The starting design was an 81-residue minibinder that laid several of its β-strands against a DUF4352 domain-containing protein from Synechocystis.

Target sequence: MTSPISGENQGVIMRVDDIVQDGRRLQLSVNLQNNSAEEVEFLYSFLEVRDQDNNLLSSFADSLPPSLPGDRQVYNGTIELFGPLPDSVRSVSIRLASYPDEKVKLQIDAIPIP

Starting binder sequence: DLKPGQRIRFLHAEENKGEVISAVAAEDDKGRTVYLFVVIAPSAEAVRPGNEFFAAGRRFRILRSAKDKKYFFKLVAEELN

The two are predicted to dock like this:
């Protein structure tokens, strides 16, 4: 078991639970948890996945709640990367910011890609 | 032609007007071209997987749909002939 790959800001935690590669498909299983007292909104359309050279990759986030309650419960979802992925991709980062004022900024770096 | 502001007409909904916020061509897991859209749509019904829409004279079938917030949806779509 590897250590959790995660990012935290203002009591909001995003974790990468699993990385699945199946042919051309690369899918991240992720979760969010809000340990703060305040509900946090995200627009997952603006979630960014970038490679180690800061190139933006095409992604689709699914099953994550747009409104993340301050209930300390874990909410699971996925981020699928769409091709073509350059052969040079070795790691990715995820960036996500709260809506509308980006008070909560989450970043997970150096997610290894097999 | 799929620029922000491009009008959408959904084919399988009573309220059928929408708008492209963004669109990017990509590849699915078999190397086939798909389009990742962010749209304004009137309802989840309008963007249900299997439904179709026109944008810029091009016809698309929705493969996957995820709601961001009221009236904002992410879509994975394939272009039809």
């Amino acid at each position: 078991m590897t250590s959790p790959i995660s990012g935290e800001n203002q009591g909001v935690i995003m974790r990468v639970d699993d990385i699945v590669q199946d042919g051309r498909r690369l899918q991240l299983s992720v979760n969010l948890q809000n340990n703060s007292a305040e509900e946090v909104e995200f627009l997952y359309s603006f979630l960014e996945v970038r490679d180690q050279d800061n190139n933006l990759l095409s992604s689709f986030a699914d099953s994550l709640p747009p409104s993340l309650p301050g209930d300390r419960q874990v909410y699971n979802g996925t981020i699928e990367l769409f091709g073509p992925l350059p052969d040079s991709v070795r790691s990715v980062s995820i960036r996500l910011a709260s809506y509308p004022d980006e008070k909560v900024k989450l970043q997970i770096d150096a997610i290894p890609i097999p | 032609d799929l620029k922000p502001g491009q009008r959408i007409r959904f084919l399988h909904a009573e309220e059928n007007k929408g708008e492209v916020i963004s669109a990017v061509a990509a590849e699915d897991d078999k190397g086939r071209t798909v389009y990742l859209f962010v749209v304004i749509a009137p309802s989840a019904e309008a963007v249900r997987p299997g439904n179709e829409f026109f944008a810029a004279g091009r016809r698309f079938r929705i493969l996957r749909s995820a709601k961001d917030k009221k009236y904002f949806f992410k879509l994975v779509a394939e272009e039809l002939n």

In the middle of the interface, the binder's Val34, Leu36, Ala66 and Val76 gathered around the target's Phe60 and Phe82. Nearby, binder Arg64 formed salt bridges with target Asp62 and Glu80. On one flank, binder Glu27 and Asp29 paired with target Arg24 and Arg25, and Glu27 also made a backbone hydrogen bond with target Gly83. On the other, binder Asp68 hydrogen-bonded to the target's helical Tyr44 and Ser45, with binder Val38, Lys69 and Lys74 adding further contacts.

All structures and outcomes here are computed predictions, not measurements, and real binding may differ.

## R64K

Computed binding went up with R64K, on the binder's fifth strand. The arginine had rested on target Phe60 while pairing with Asp62 and Glu80. Lysine kept Phe60 and Glu80 but let go of Asp62, and binder Leu36 gained a contact with target Ser59. The smaller charged group may have let the sheet settle more comfortably. This design became the current lead.

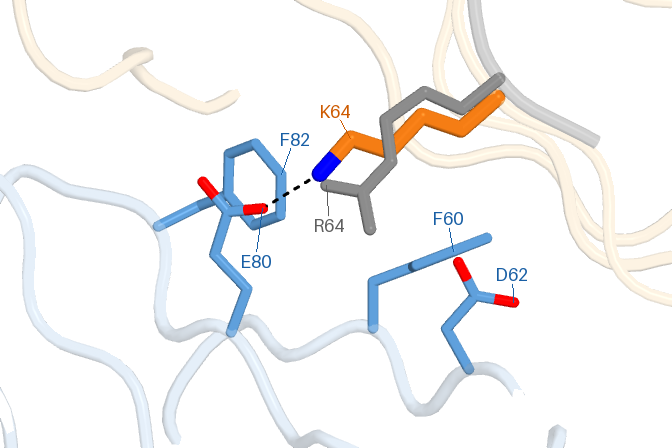
R64K, with the old side chain in gray, the new one in orange, and target Phe60, Asp62, Glu80 and Phe82 in blue. Throughout, dashed lines are the polar contacts of just the one model drawn; the text goes by what most predictions agree on, which may be fewer bonds.

## D29L

The loop mutation D29L underperformed the current lead in silico by a wide margin. Aspartate had lain against target Arg25, and leucine touched both Arg24 and Arg25. However, binder Glu27 lost its salt bridge to target Arg24, and binder Leu36 drew away from target Ser59. These arginines probably favor an acidic neighbor over a greasy one, so Asp29 stayed.

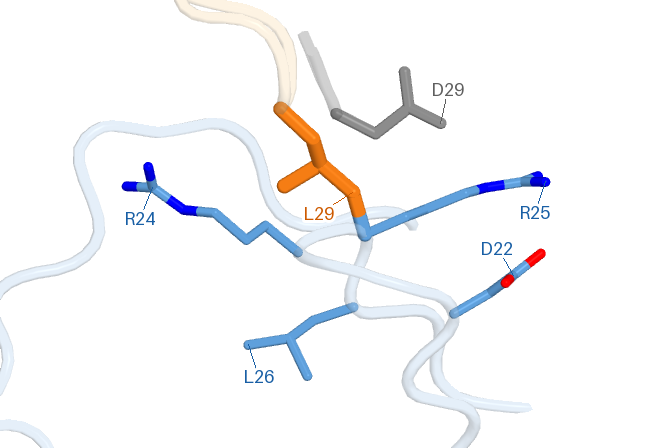
D29L beside target Asp22, Arg24, Arg25 and Leu26.

## A26S

A26S, on the second strand, sent computed binding sharply down. The alanine had only grazed target Ser58, Phe82 and Gly83, yet with serine the binder could not be placed reliably. Such light contacts explain little, though a hydroxyl may be unwelcome at the edge of a hydrophobic patch. The lead kept its alanine.

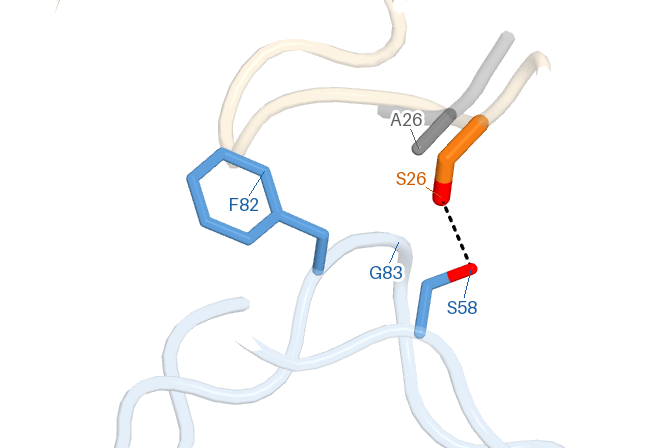
A26S with target Ser58, Phe82 and Gly83.

## F72L

The design carrying F72L outperformed the current lead in silico. At this position on the sixth strand, phenylalanine had made no consistent contact with the target. Leucine nestled against target Leu43, and binder Asp68 gained packing against target Tyr44. A smaller, branched hydrophobic side chain apparently fit this corner better than a flat ring. F72L was carried forward alongside R64K.

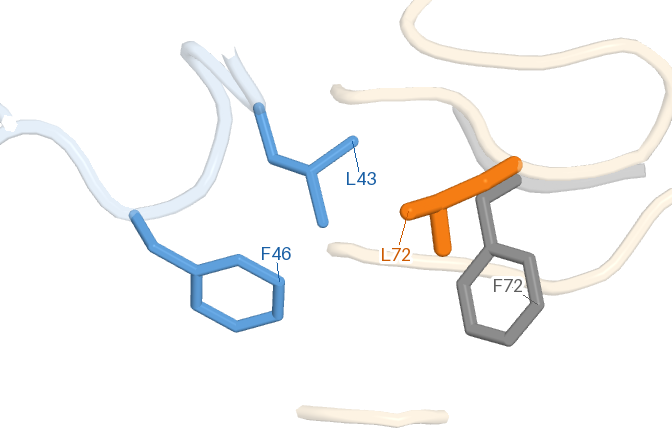
F72L near target Leu43 and Phe46.

## L36M

Computed binding was essentially unchanged by L36M, on the third strand. Leucine had touched target Ser58, Ser59 and Phe82, and methionine exchanged Ser58 for Phe60 while keeping the rest. Both side chains are hydrophobic and similar in volume, which may be why either served. The lead retained leucine.

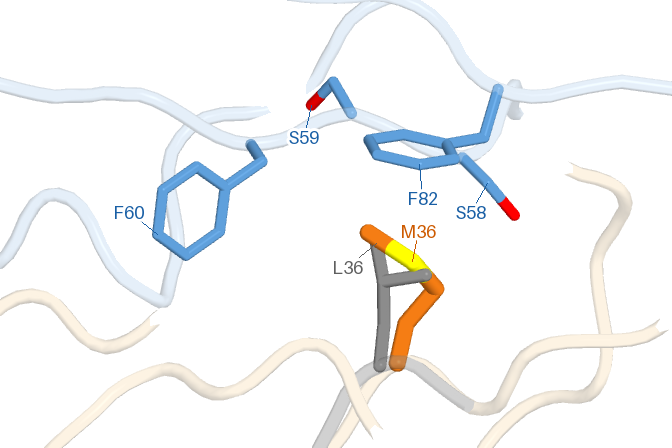
L36M among target Ser58, Ser59, Phe60 and Phe82.

## D68S

With D68S, computed binding dropped steeply. From the fifth strand, aspartate had fitted against target Leu43, Tyr44 and Ser45, hydrogen-bonding to the backbone of the latter two and to the Ser45 side chain. Serine held no lasting contact, and the binder moved to a different pose. It is probably too short, and lacks the charge, to replace a carboxylate that can accept several hydrogen bonds at once.

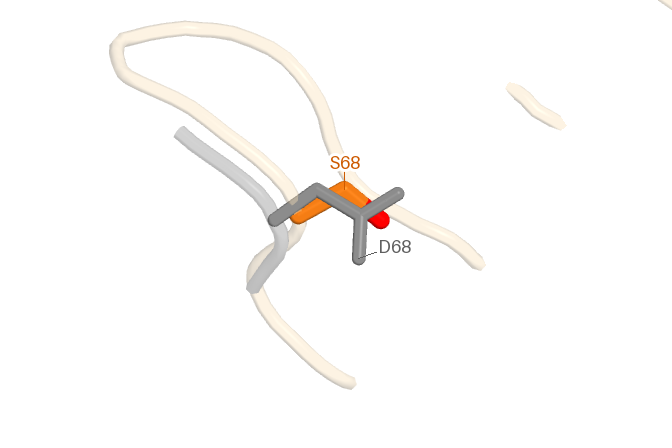
D68S, with the old binder laid onto the new pose and no target residue near enough to draw.

## A66Y

A66Y, also on the fifth strand, heavily underperformed in silico. Alanine's methyl group had sat against target Phe60, whereas the tyrosine found no stable partner and the binder docked differently. An aromatic ring can be a good neighbor for phenylalanine, but here there was probably room only for something small. The mutation was dropped.

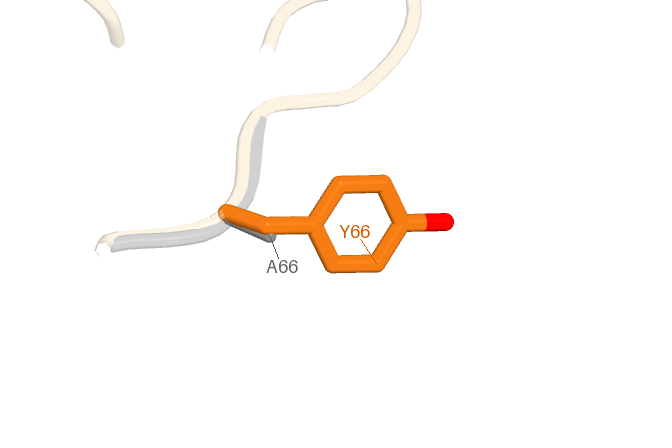
A66Y, with the old binder superimposed on the new pose and no target residue in range.

## K30D

Computed binding went down with K30D. This binder loop position only brushed target Arg24, whether it held lysine or aspartate. Placing an acid near an arginine looks attractive on charge alone, but no salt bridge appeared, and the contacts do not explain the decline. Lys30 remained in the lead.

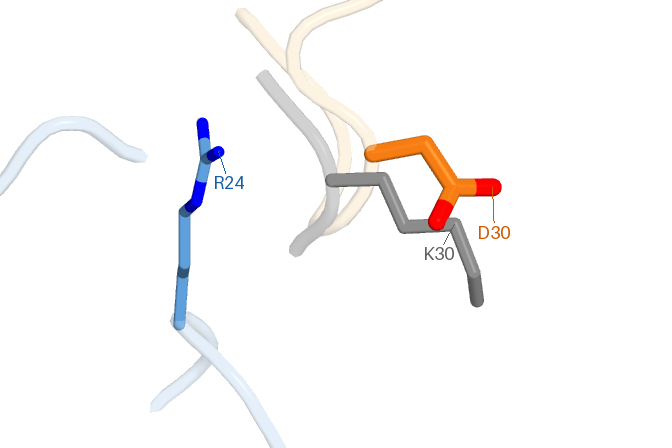
K30D next to target Arg24.

## K64Y

K64Y underperformed the current lead in silico, and the gap was large. Lysine had combined contact with target Phe60 and a salt bridge to target Glu80, while the tyrosine design gave no trustworthy docked arrangement. Tyrosine cannot supply a positive charge, so losing that pairing is a plausible cause, perhaps compounded by the ring's bulk.

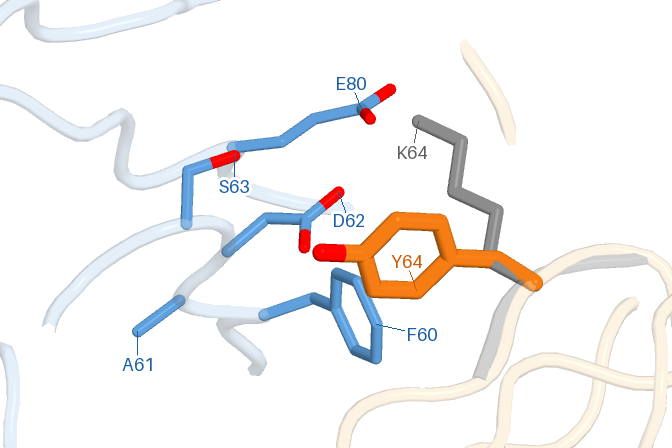
The K64Y variant laid onto the earlier design's pose, with target Phe60, Ala61, Asp62, Ser63 and Glu80.

## V38T

On the third strand, V38T brought computed binding down. Valine had pressed against target Ser45, but threonine only skimmed it. The two residues have almost the same shape, with a hydroxyl replacing a methyl, which suggests that nonpolar packing mattered here even opposite a polar serine. Valine was retained.

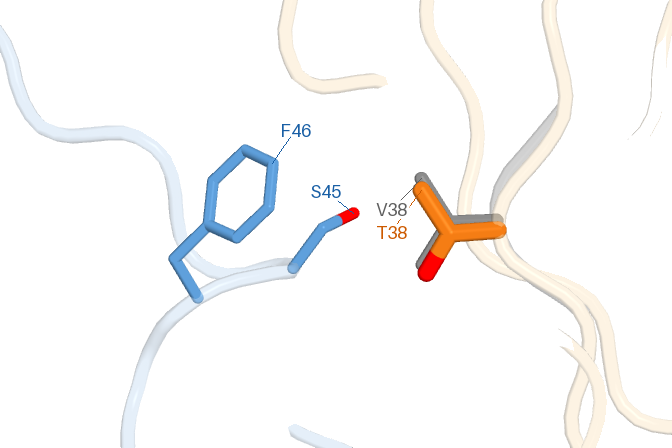
V38T facing target Ser45 and Phe46.

## V76F

A large fall in computed binding followed V76F. From the sixth strand, valine had touched both of the target's central rings, Phe60 and Phe82. With phenylalanine, the prediction could not settle on a convincing complex. An additional ring likely overcrowded a space that the compact valine already filled, and the lead stayed as it was.

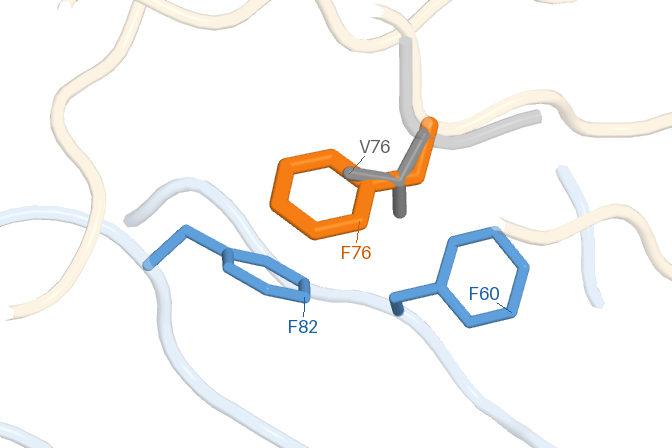
V76F with target Phe60 and Phe82.

## K64I

The K64I design fell far short of the current lead in silico. Lysine's contacts with target Phe60 and Glu80 disappeared, and the binder took up another position in which isoleucine had no persistent partner. Isoleucine generally suits β-strands and is smaller than tyrosine, so the missing charge looked a likelier common cause than bulk alone.

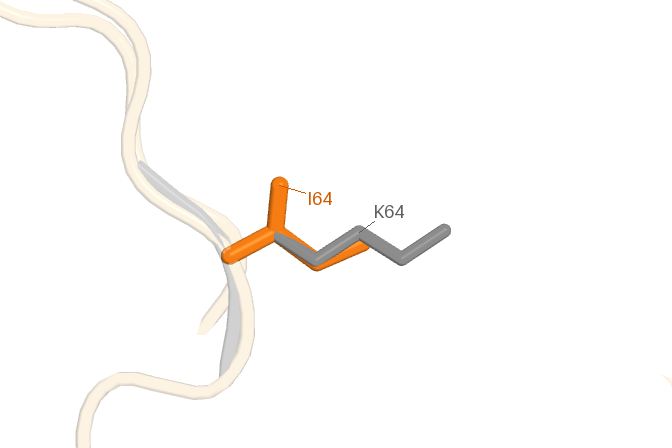
K64I, with the old binder overlaid on the new pose and no target residue close enough to show.

## D68L

D68L drove computed binding far down. Aspartate's hydrogen bonds to target Tyr44 and Ser45 were lost as the binder changed pose, and leucine did not even keep the contact with target Leu43. Leucine branches much as aspartate does, but its side chain cannot accept hydrogen bonds. Together with D68S, this pointed to a need for the carboxylate itself.

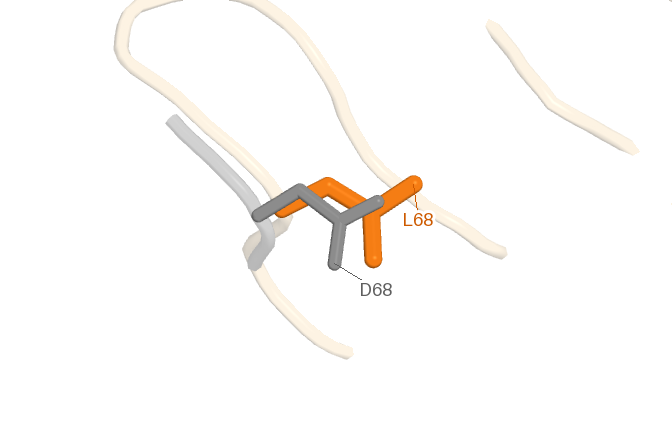
D68L, with the old binder placed on the new pose and no target residue within drawing distance.

## K74N

K74N, on the sixth strand, outperformed the current lead in silico. Asparagine preserved lysine's packing against target Ser45 and Phe60 but gave up its hydrogen bond to the backbone of target Ser59. Binder Asp68 also lost its packing against target Ser45, though its hydrogen bonds survived. These losses do not account for the gain, although a shorter, neutral side chain may be easier to bury. K74N joined R64K+F72L in the lead.

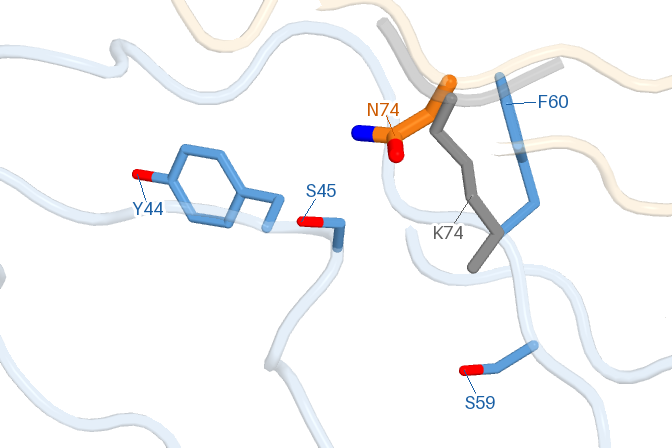
K74N among target Tyr44, Ser45, Ser59 and Phe60.

## N16P

N16P left computed binding about level. Neither asparagine nor proline engaged the target in a sustained way from this binder loop. Proline restricts the backbone and can stiffen a loop, but any such effect brought no evident benefit, and the mutation was not kept.

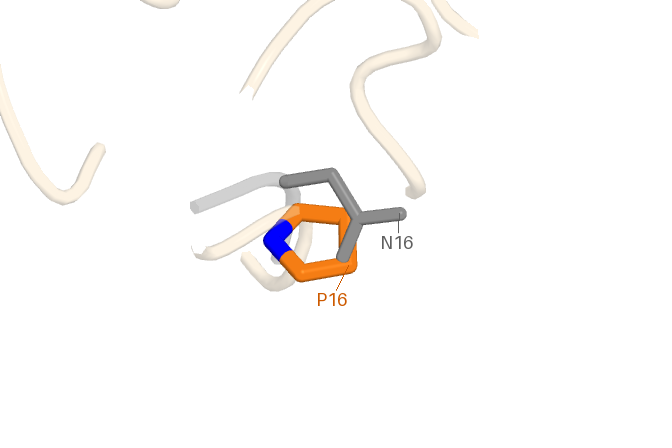
N16P, with no target residue close enough to draw.

## K64W

Computed binding went down a long way with K64W. Where lysine had lain along target Phe60 and paired with Glu80, tryptophan made no dependable contact, and the binder sat differently on the target. Its broad ring system apparently could not substitute for a slender chain with a charged tip.

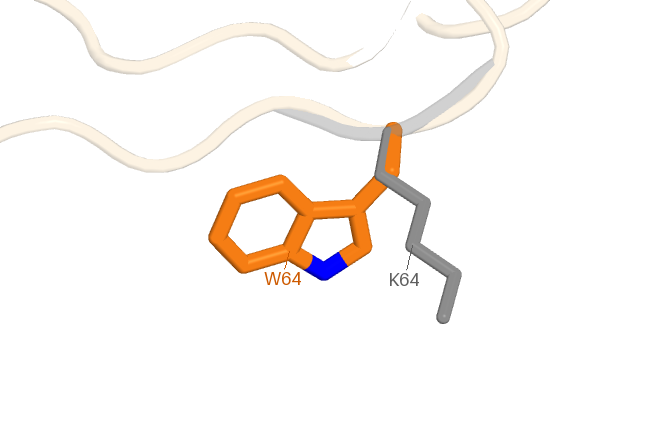
K64W, with the old binder aligned to the new pose and no target residue near enough to appear.

## K64Y on a different background

Made in the lead that now included F72L+K74N, K64Y again strongly underperformed in silico. This time the binder adopted another pose, with tyrosine keeping neither of lysine's target partners, Phe60 and Glu80. The intervening mutations did not seem to have relaxed the preference for a positive charge here.

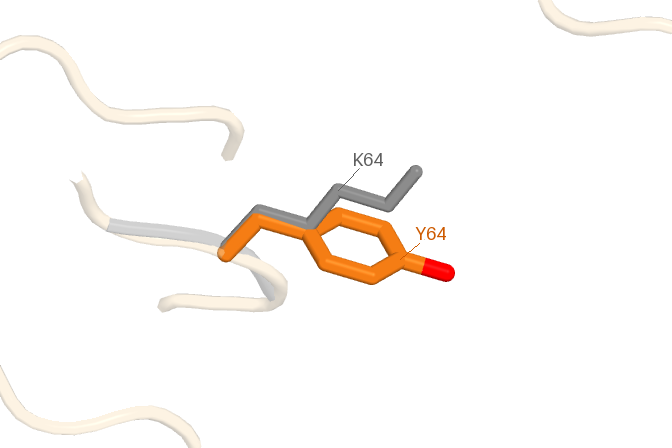
K64Y, with the old binder laid over the new pose and no target residue close enough to include.

## What this target wants from a binder

The best design overall was R64K+F72L+K74N. It far outperformed the starting design in silico, and its interface was predicted with confidence.

Final binder sequence: DLKPGQRIRFLHAEENKGEVISAVAAEDDKGRTVYLFVVIAPSAEAVRPGNEFFAAGRRFRILKSAKDKKYLFNLVAEELN

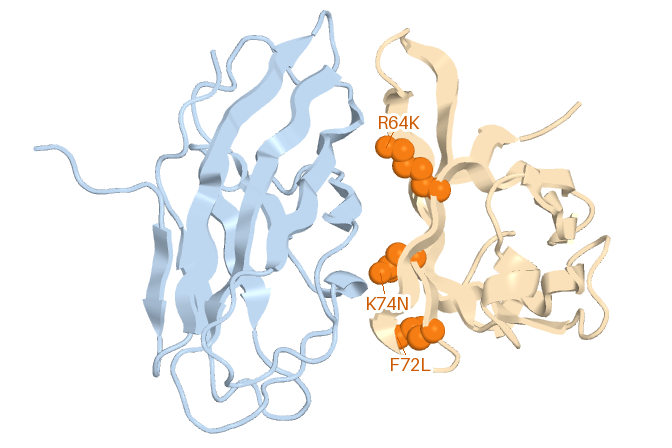
The whole final complex, with the target in pale blue, the binder in pale orange, and side chains that differ from the start as orange spheres.

The predictions favored a sheet of modestly sized hydrophobic side chains over the target's Phe60 and Phe82, supplied by binder Val34, Leu36, Ala66 and Val76. Methionine was tolerated at binder position 36, but aromatic rings at 66 and 76 were strongly disfavored. Introducing a hydroxyl at binder Ala26 or Val38 also lowered computed binding, severely so at Ala26.

Around that center, the preferred designs held specific polar partners. Binder position 64 called for a positive charge facing target Glu80, with lysine ahead of arginine and tyrosine, isoleucine and tryptophan far behind lysine. Binder position 68 called for aspartate, hydrogen-bonded to target Tyr44 and Ser45. Near it, the binder did better with leucine at 72, against target Leu43, and asparagine at 74, against target Ser45 and Phe60.

On the opposite flank, the predictions favored keeping binder Asp29 beside target Arg24 and Arg25, while a further acid at position 30 was a setback. Binder Glu27 supplied a salt bridge and a backbone hydrogen bond there, though it was never varied. Above all, the modelled interface argued against crowding the center with large rings or trading the charged residues at binder positions 29, 64 and 68 for hydrophobic ones.